Scientist: How does a nanobody grip a site where a greasy stretch of helix lies among loops full of charged and polar side chains? The target here is a phage protein from a bacterial source.

Target sequence: MLDPRECILYSGGAAGTETCFGATAEAYGLQEVNYSFEGHQVERMRGVRVLTSEELALKDVSLTYVSRLMNRQYTRAPLFRKVLQSICWQVSSGHEVFVVGEVMEDGTVKGGTGWGAEFAKICNKPLFVFDQVKNGWFRWEQDAWLPEAAPRITHRHFTATGTRFIEDSGKAAIEALFARSFSR

Starting nanobody: QVQLVESGGGLVQAGGSLRLSCTASGYTFGIVETAWYRQAPGKERELVAAISSSGITMYADSVKGRFTISRDNTKNTVSLQMDSLKPEDTAVYYCNAFSIEDDDLDYEEFWGQGTQVTVSS

Structure prediction before any mutation:
């Protein structure tokens, strides 16, 4: 069983999934690193690390490649580009990746979260998605999403990201994940 | 198809205020980001401020603390409140939006026609 005081959650402090993960991590006594960028108004300030434009741009090669793998365009929208760059920083930092979102028919995750999930796949990191539509956890293994009944956090350094539009089922899934993973 | 119409431009003295509005029409439910750009004579178009559908904002350094971007989803309107205006803020201001469909496979970019802002010294 991991000691929560030795664990770090890497996220972005965004509304929805990331705030829910951050609030839950704080309640269990974990440390946080929340990547952000200049001009960004974040909801969650605990452990904020403001990335420079130069630091964000380090992810452009990876995001170009991941975009191609997903058959998606790497956006020209300035704010969305910075959000994607910061998500890649989040995923780069953790050894396990937990996501709340929706797995699409093509196997990618919906929205900007999908770039983070796809990047985790090519980094060969343990990757779990709670799909709010299917109402269940899935684990990425052997190039497929396999049903996962009750994932646990097993690495001291882990990443969490996900949809801004978290539902009660997603919130409950996050709370249950931490309860299974840590003694209270 | 999304159409963007800017309003609120005009002539104002330095230190004054203006409020620009960008109203979207057509199939607006897919808009994920709206931004204001400006282009001064002889200069390249530059980002001024942006706002996401979830309310995340960013600003150019030159306007931080003076300009405020906001969104009204019920009216499909994004506004730019411009306070403490300076002569160097003189430019044509353009509304820009990005729209996506549910599958996140294609992004469409839309531009307004622009509205002139002139700040006299």
């Amino acid at each position: 069983m991991l000691d929560p005081r030795e664990c770090i959650l890497y996220s972005g402090g965004a509304a929805g999934t990331e705030t829910c993960f951050g609030a839950t991590a704080e309640a269990y006594g974990l440390q946080e690193v929340n990547y952000s960028f200049e001009g960004h108004q974040v909801e969650r300030m605990r452990g904020v690390r403001v990335l420079t434009s130069e630091e964000l741009a380090l992810k452009d090669v990876s995001l170009t490649y991941v975009s191609r793998l997903m058959n998606r365009q790497y956006t020209r929208a300035p704010l969305f580009r910075k959000v994607l760059q910061s998500i890649c920083w989040q995923v780069s930092s953790g050894h396990e990746v937990f996501v709340v979102g929706e797995v699409m028919e093509d196997g990618t995750v919906k929205g900007g979260t999908g770039w983070g999930a796809e990047f985790a796949k090519i980094c060969n990191k343990p990757l779990f998605v709670f799909d709010q539509v299917k109402n269940g956890w899935f684990r990425w293994e052997q190039d497929a999403w396999l049903p996962e009944a009750a994932p646990r956090i097993t690495h001291r350094h882990f990443t969490a990201t996900g949809t801004r539009f978290i539902e009660d089922s997603g919130k409950a899934a996050i709370e249950a994940l931490f309860a299974r993973s840590f003694s209270r | 198809q999304v159409q963007l119409v800017e309003s609120g431009g005009g002539l104002v003295q330095a230190g004054g205020s203006l409020r620009l509005s960008c109203t979207a029409s057509g199939y607006t439910f897919g808009i994920v980001e709206t931004a204001w750009y400006r282009q001064a004579p002889g200069k390249e178009r530059e980002l001024v401020a942006a706002i996401s559908s979830s309310g995340i904002t960013m600003y150019a350094d030159s306007v931080k603390g003076r300009f405020t971007i906001s969104r009204d989803n019920t009216k499909n309107t994004v506004s730019l409140q411009m306070d403490s205006l300076k002569p160097e803020d003189t430019a044509v201001y353009y509304c820009n939006a990005f729209s996506i469909e549910d599958d996140d496979l294609d992004y469409e970019e839309f531009w307004g026609q622009g509205t002139q802002v002139t700040v006299s010294s």

Colleague: It has to cover the nonpolar surface without burying polar groups unpaired. All the structures, and every verdict on whether binding rises, falls or holds, come from computation rather than measurement. Numbering runs sequentially along each chain, with no antibody scheme.

Scientist: True or false: p.Ile56Phe in the binder's CDR2, with p.Asp103Asn in CDR3, would boost affinity.

Colleague: False; predicted affinity goes down. Ile56 rests against the target's His40 and Leu79, while Asp103 has no lasting contact. The candidate cannot be placed reliably. A phenyl ring may be too bulky there, but the two mutations are not separated.

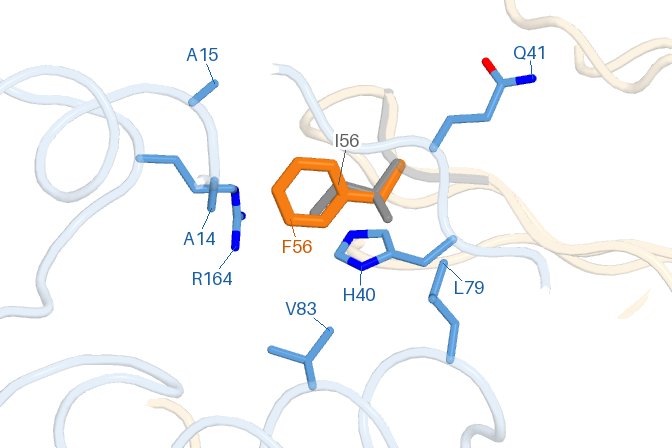
The p.Ile56Phe site on the earlier pose near His40, Leu79 and Arg164, with the old side chain gray, the new one orange and target residues blue. These views use one predicted model apiece and draw its polar contacts as dashes; the text follows the consensus of the predictions, so the two can differ.

Scientist: Is the candidate with p.Glu33Asp in CDR1 and p.Phe98Met in CDR3 a stronger binder?

Colleague: No, it's predicted to be far weaker, with no dependable pose. Glu33 hydrogen-bonds to the backbone of the target's Leu79 and Phe80, and Phe98 lies against its Arg76 and Ala77. Aspartate keeps the charge but may not reach that backbone, and methionine gives up a flat ring.

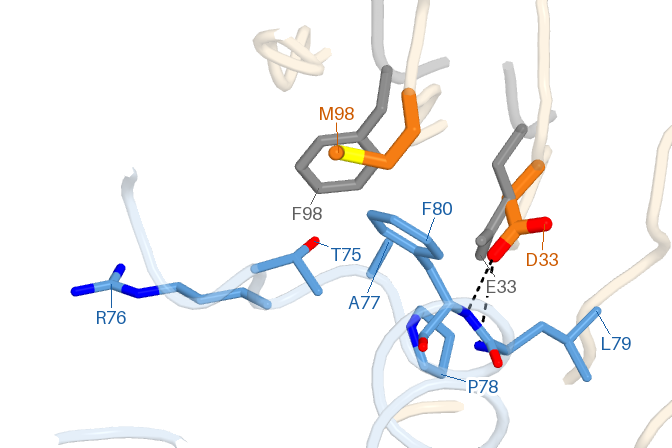
The p.Glu33Asp and p.Phe98Met sites beside the target stretch from Thr75 to Phe80.

Scientist: What is expected of p.Glu33Trp with the CDR3 mutation p.Asp104Phe?

Colleague: Likely much impaired relative to the current lead, still the starting design. Tryptophan cannot accept hydrogen bonds as Glu33 does, and phenylalanine adds bulk where Asp104 touches the target's Gly111. Either could explain why no clear pose emerges.

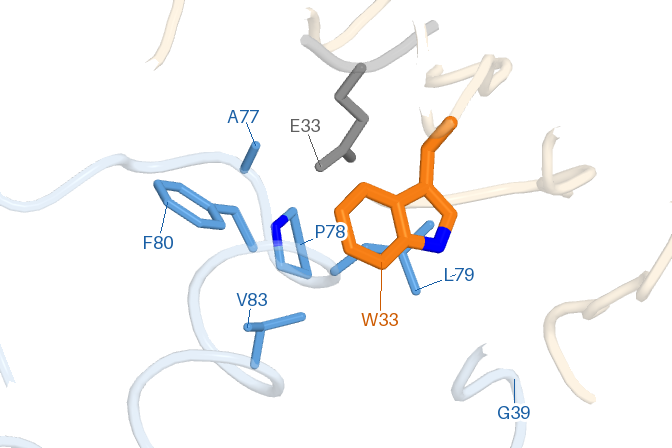
The p.Glu33Trp site with the target's Ala77, Pro78, Leu79 and Phe80.

Scientist: Summarise the consequence of p.Glu33Met with p.Leu105Pro in CDR3.

Colleague: Greatly reduced binding is predicted, and the placement is uncertain. Methionine has roughly glutamate's length but lacks its carboxylate. Leu105 only grazes the target's Arg72 and Gln73, though proline could also distort the loop.

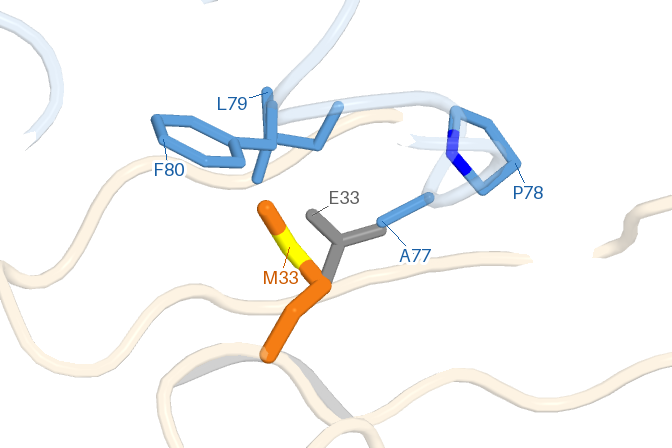
The p.Glu33Met site on the earlier pose, beside target residues Ala77 to Phe80.

Scientist: True or false: p.Val32Ile in CDR1 and p.Ser52Ile in CDR2 would raise affinity.

Colleague: True, predicted affinity rises sharply, and this becomes the current lead. Val32 has no stable contact, whereas Ile32 reaches the target's Ala77. Ser52 merely brushes Leu79, whereas Ile52 settles against Leu79 and Phe80, although the binder's Ile56 loses Leu79. Covering more nonpolar surface plausibly helps, but neither mutation can claim the credit alone.

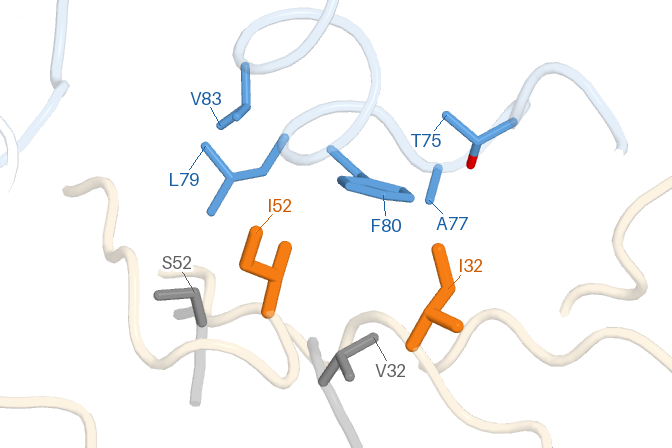
The p.Val32Ile and p.Ser52Ile sites with the target's Ala77, Leu79 and Phe80.

Scientist: Does p.Ile52Leu with p.Asp106Pro in CDR3 make a stronger binder?

Colleague: No, a much weaker one in the model, and the pose moves. Leu52 only skims the target's Gly39, His40 and Leu79, and Pro106 loses the backbone hydrogen bond that the binder's Asp106 makes to Gln73. Ile32 also leaves the target's Ala77, Glu33 leaves Pro78, and Ser54 loses a backbone bond to Arg164. Altered branching or a stiffened loop could be responsible.

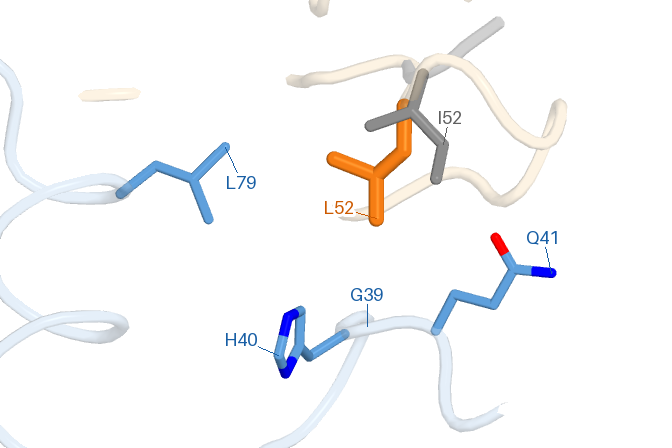
The p.Ile52Leu site near the target's Gly39, His40 and Leu79, with the old binder laid onto the new pose.

Scientist: Give the expected outcome of p.Glu33Phe with p.Leu105Thr.

Colleague: Likely far below the current lead, with no trustworthy pose. In the lead, Leu105 makes a backbone hydrogen bond to the target's Gln73, which threonine could in principle keep. Phenylalanine cannot reproduce Glu33's bonds to the target backbone, so it is the likelier culprit.

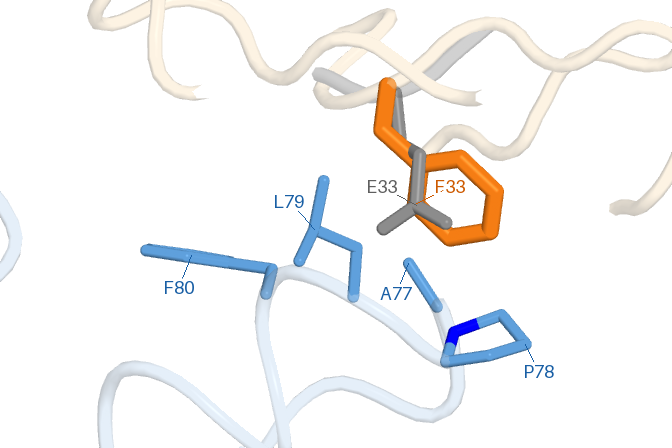
The p.Glu33Phe site on the earlier pose, with the target's Ala77, Pro78, Leu79 and Phe80.

Scientist: What do p.Ile52Tyr and p.Phe98Val do to binding?

Colleague: They reduce it greatly, by prediction, and leave the pose unresolved. Tyrosine may crowd the target's Leu79 and Phe80, where Ile52 sits. Valine is probably too small to cover Arg76, Ala77 and Pro78 as the binder's Phe98 does.

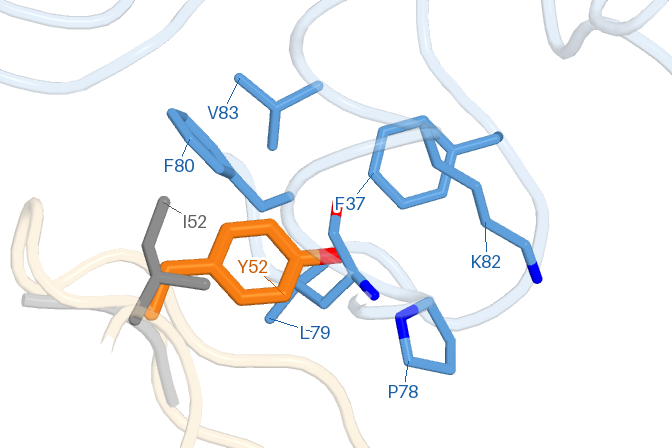
The p.Ile52Tyr site on the earlier pose, near the target's Leu79, Phe80 and Val83.

Scientist: True or false: p.Ile56Asp and p.Met58Lys, both in CDR2, would boost affinity.

Colleague: False; predicted affinity falls steeply, and no convincing pose appears. In the current lead, Ile56 touches the target's Val83 and Arg164, and Met58 touches Gly39, Leu79 and Lys82. Both nonpolar side chains become charged, and Lys58 might be repelled by Lys82.

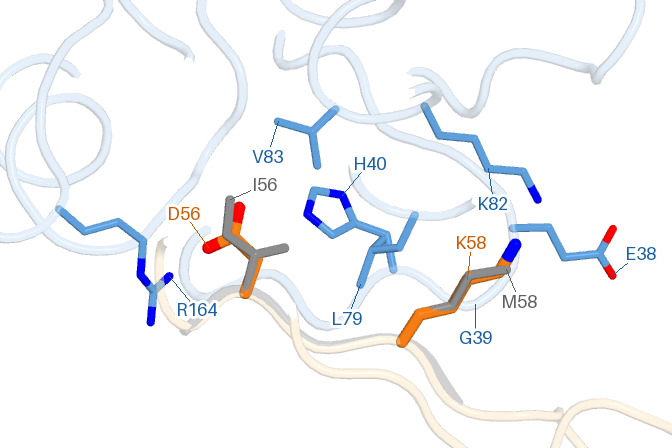
The p.Ile56Asp and p.Met58Lys sites on the earlier pose, with the target's Leu79, Lys82 and Arg164.

Scientist: Is the candidate with p.Ile56Asp and p.Met58Leu a stronger binder?

Colleague: Yes, stronger as modelled, and it becomes the current lead. Asp56 keeps the contacts with the target's Val83 and Arg164, adding a salt bridge to Arg164 and a hydrogen bond to His40. Leu58 nestles against Phe37, Gly39 and Leu79. Only position 58 differs from the previous candidate, so leucine is clearly preferred to lysine there. How the gain over the old lead divides between Asp56 and Leu58 is unknown.

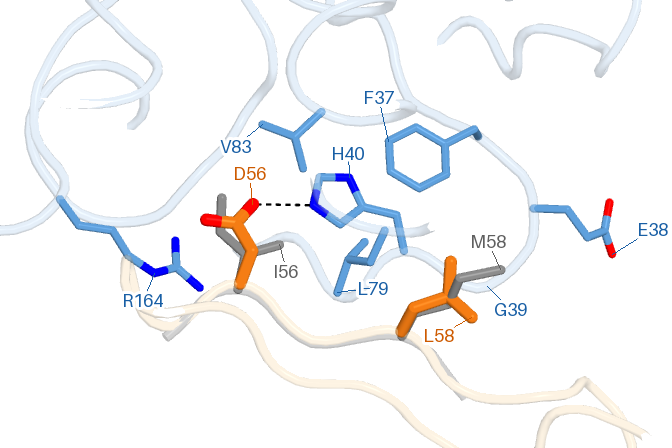
The p.Ile56Asp and p.Met58Leu sites with the target's Phe37, His40, Leu79 and Arg164.

Scientist: Report the expected outcome of p.Tyr107Leu in CDR3.

Colleague: Likely impaired relative to the current lead. Tyr107 lies against the target's Gln73 and Thr75, with a backbone hydrogen bond to Arg76. Leu107 keeps that bond, adds one to Gln73, and touches Thr75 and Arg76. Those contacts don't explain the drop; perhaps the broad ring fits this surface better.

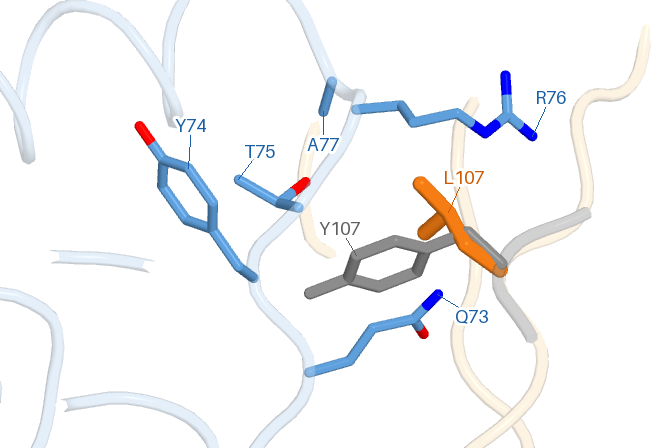
The p.Tyr107Leu site with the target's Gln73, Thr75 and Arg76.

Scientist: Summarise the effect of p.Ile51Trp in CDR2.

Colleague: Much reduced binding is expected. Either side chain scarcely meets the target's Leu79, yet the binder's Leu105 loses its backbone bond to Gln73. Position 51 usually points into a nanobody's core, so tryptophan may disturb the loops indirectly.

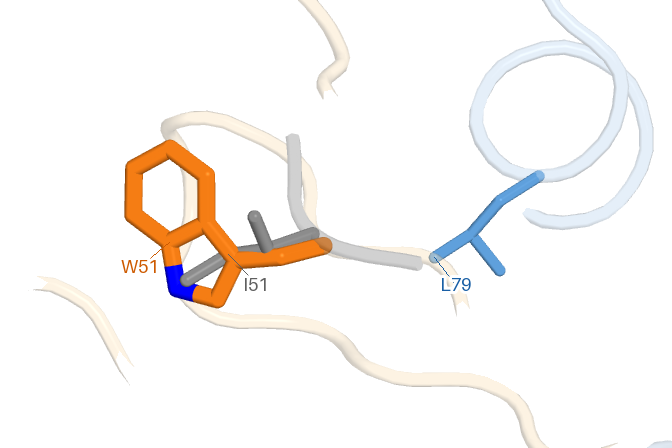
The p.Ile51Trp site and the target's Leu79.

Scientist: True or false: p.Ile32Leu would raise affinity.

Colleague: False; predicted affinity stays about level, so Ile32 remains. It touches the target's Ala77 and Phe80, while Leu32 keeps only Phe80. Asp56 loses Val83 and its salt bridge, and Phe98 loses Pro78. Meanwhile Ser54 gains contact with Arg164, and Tyr107 a backbone bond to Gln73. These exchanges may roughly cancel.

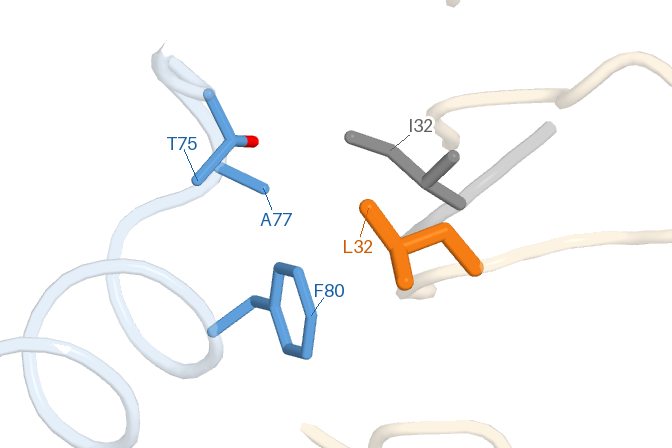
The p.Ile32Leu site with the target's Thr75, Ala77 and Phe80.

Scientist: Does p.Glu33Phe with p.Thr57Leu in CDR2 bind more strongly?

Colleague: No, it's predicted to bind far more weakly, without a credible pose. Thr57 pairs backbone to backbone with the target's Gln41, which need not depend on its side chain. Suspicion again falls on losing Glu33's carboxylate, although a second mutation clouds the verdict.

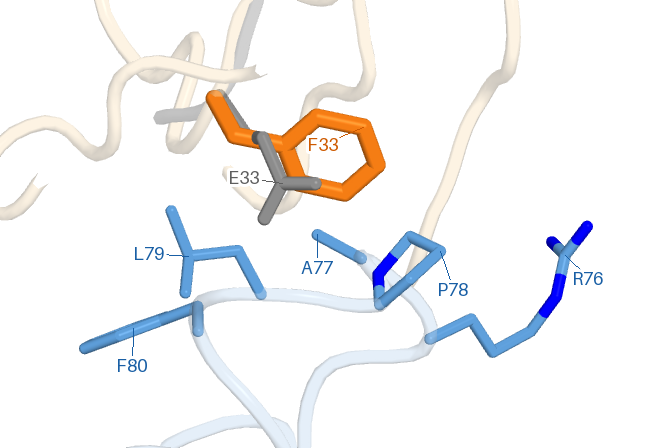
The p.Glu33Phe site on the earlier pose, beside target residues Arg76 to Phe80.

Scientist: What is expected of p.Asp56Glu with p.Leu58Gly?

Colleague: Likely severely impaired against the current lead, with no settled pose. Glycine removes the side chain covering the target's Phe37, Gly39 and Leu79. Glutamate keeps Asp56's charge, but its extra length may fit poorly between His40 and Arg164.

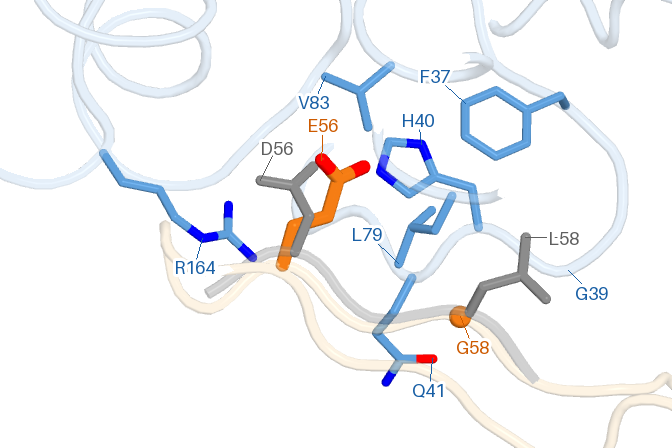
The p.Asp56Glu and p.Leu58Gly sites on the earlier pose, with the target's Phe37, His40, Leu79 and Arg164.

Scientist: Summarise the consequence of p.Ile52Ser, which restores the starting residue.

Colleague: Enhanced binding is predicted, making this the current lead. Serine gives up Ile52's packing on the target's Leu79 and Phe80, just brushing Leu79, and the binder shifts. Its framework Leu47 now meets Pro78. Asp56 loses Val83, the Arg164 salt bridge and the His40 hydrogen bond, but leans on His40 and bonds to the backbone of Gln41. With Asp56 and Leu58 present, a smaller residue may allow better seating. It also hints that Ile32 mattered in the earlier pair, though the background differs.

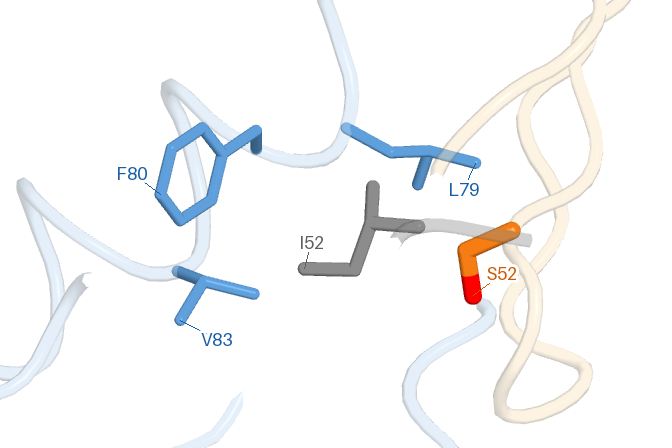
The p.Ile52Ser site with the target's Leu79, Phe80 and Val83.

Scientist: True or false: p.Leu58Gln would boost affinity.

Colleague: False; predicted affinity goes down. Like Leu58 in this pose, Gln58 lies against the target's Leu79 and Lys82. It even adds a hydrogen bond to Lys82, and Ser52 gains packing on Leu79. Presumably that does not repay the cost of pulling an amide out of water beside a nonpolar side chain.

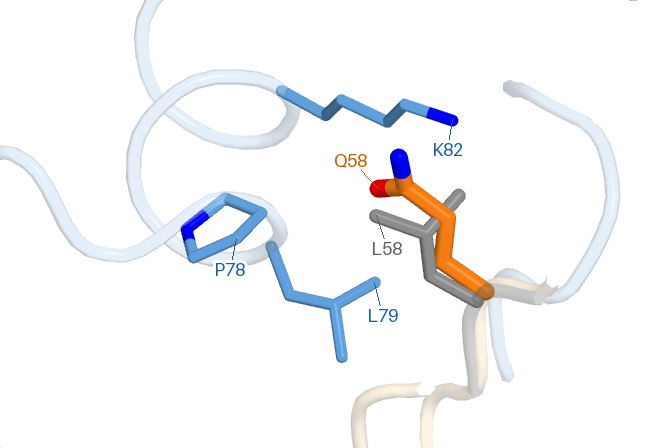
The p.Leu58Gln site with the target's Pro78, Leu79 and Lys82.

Scientist: Which design comes out best overall?

Colleague: The one carrying p.Val32Ile, p.Ile56Asp and p.Met58Leu, with serine back at position 52. It is predicted to bind far better than the start, and its interface is modelled with confidence.

Final nanobody: QVQLVESGGGLVQAGGSLRLSCTASGYTFGIIETAWYRQAPGKERELVAAISSSGDTLYADSVKGRFTISRDNTKNTVSLQMDSLKPEDTAVYYCNAFSIEDDDLDYEEFWGQGTQVTVSS

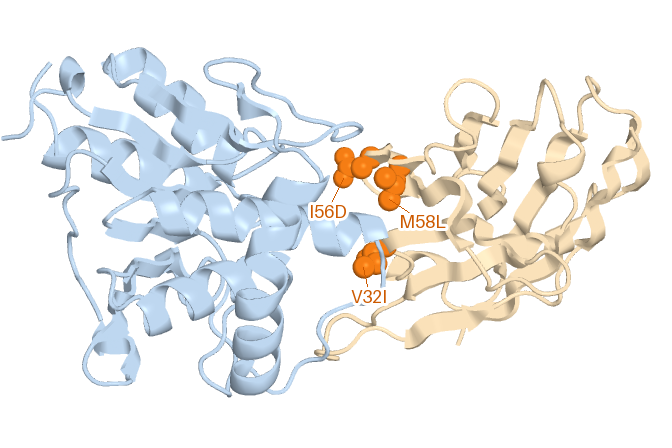
The whole final complex, with the target pale blue, the binder pale orange and side chains that differ from the start as orange spheres.

Scientist: So what does this target want from a binder?

Colleague: The predictions favor a nonpolar cover for the target's Pro78, Leu79 and Phe80, supplied by the binder's Leu47, Ala50, Leu58, Tyr107 and isoleucine or leucine at 32. Within it, Glu33 bonds to the backbone of Leu79 and Phe80. Every candidate replacing that glutamate fares far worse, though each carries another mutation too.

Around the edge, they favor Asp56 against the target's His40 and Gln41, Thr57 pairing with the Gly39 backbone, and Phe98 over Arg76 and Ala77. The binder's Lys64 and Glu109 form salt bridges with Glu38 and Arg76 respectively, although neither is tested by mutation. In this final setting, a small serine is preferred to isoleucine at 52.

They disfavor lysine or glutamine at 58, tryptophan at 51 and leucine at 107, and less certainly, rings at 52 and 56 or prolines at 105 and 106. An extra hydrogen bond or salt bridge appears to count for less here than how well the whole binder sits around the target's Leu79.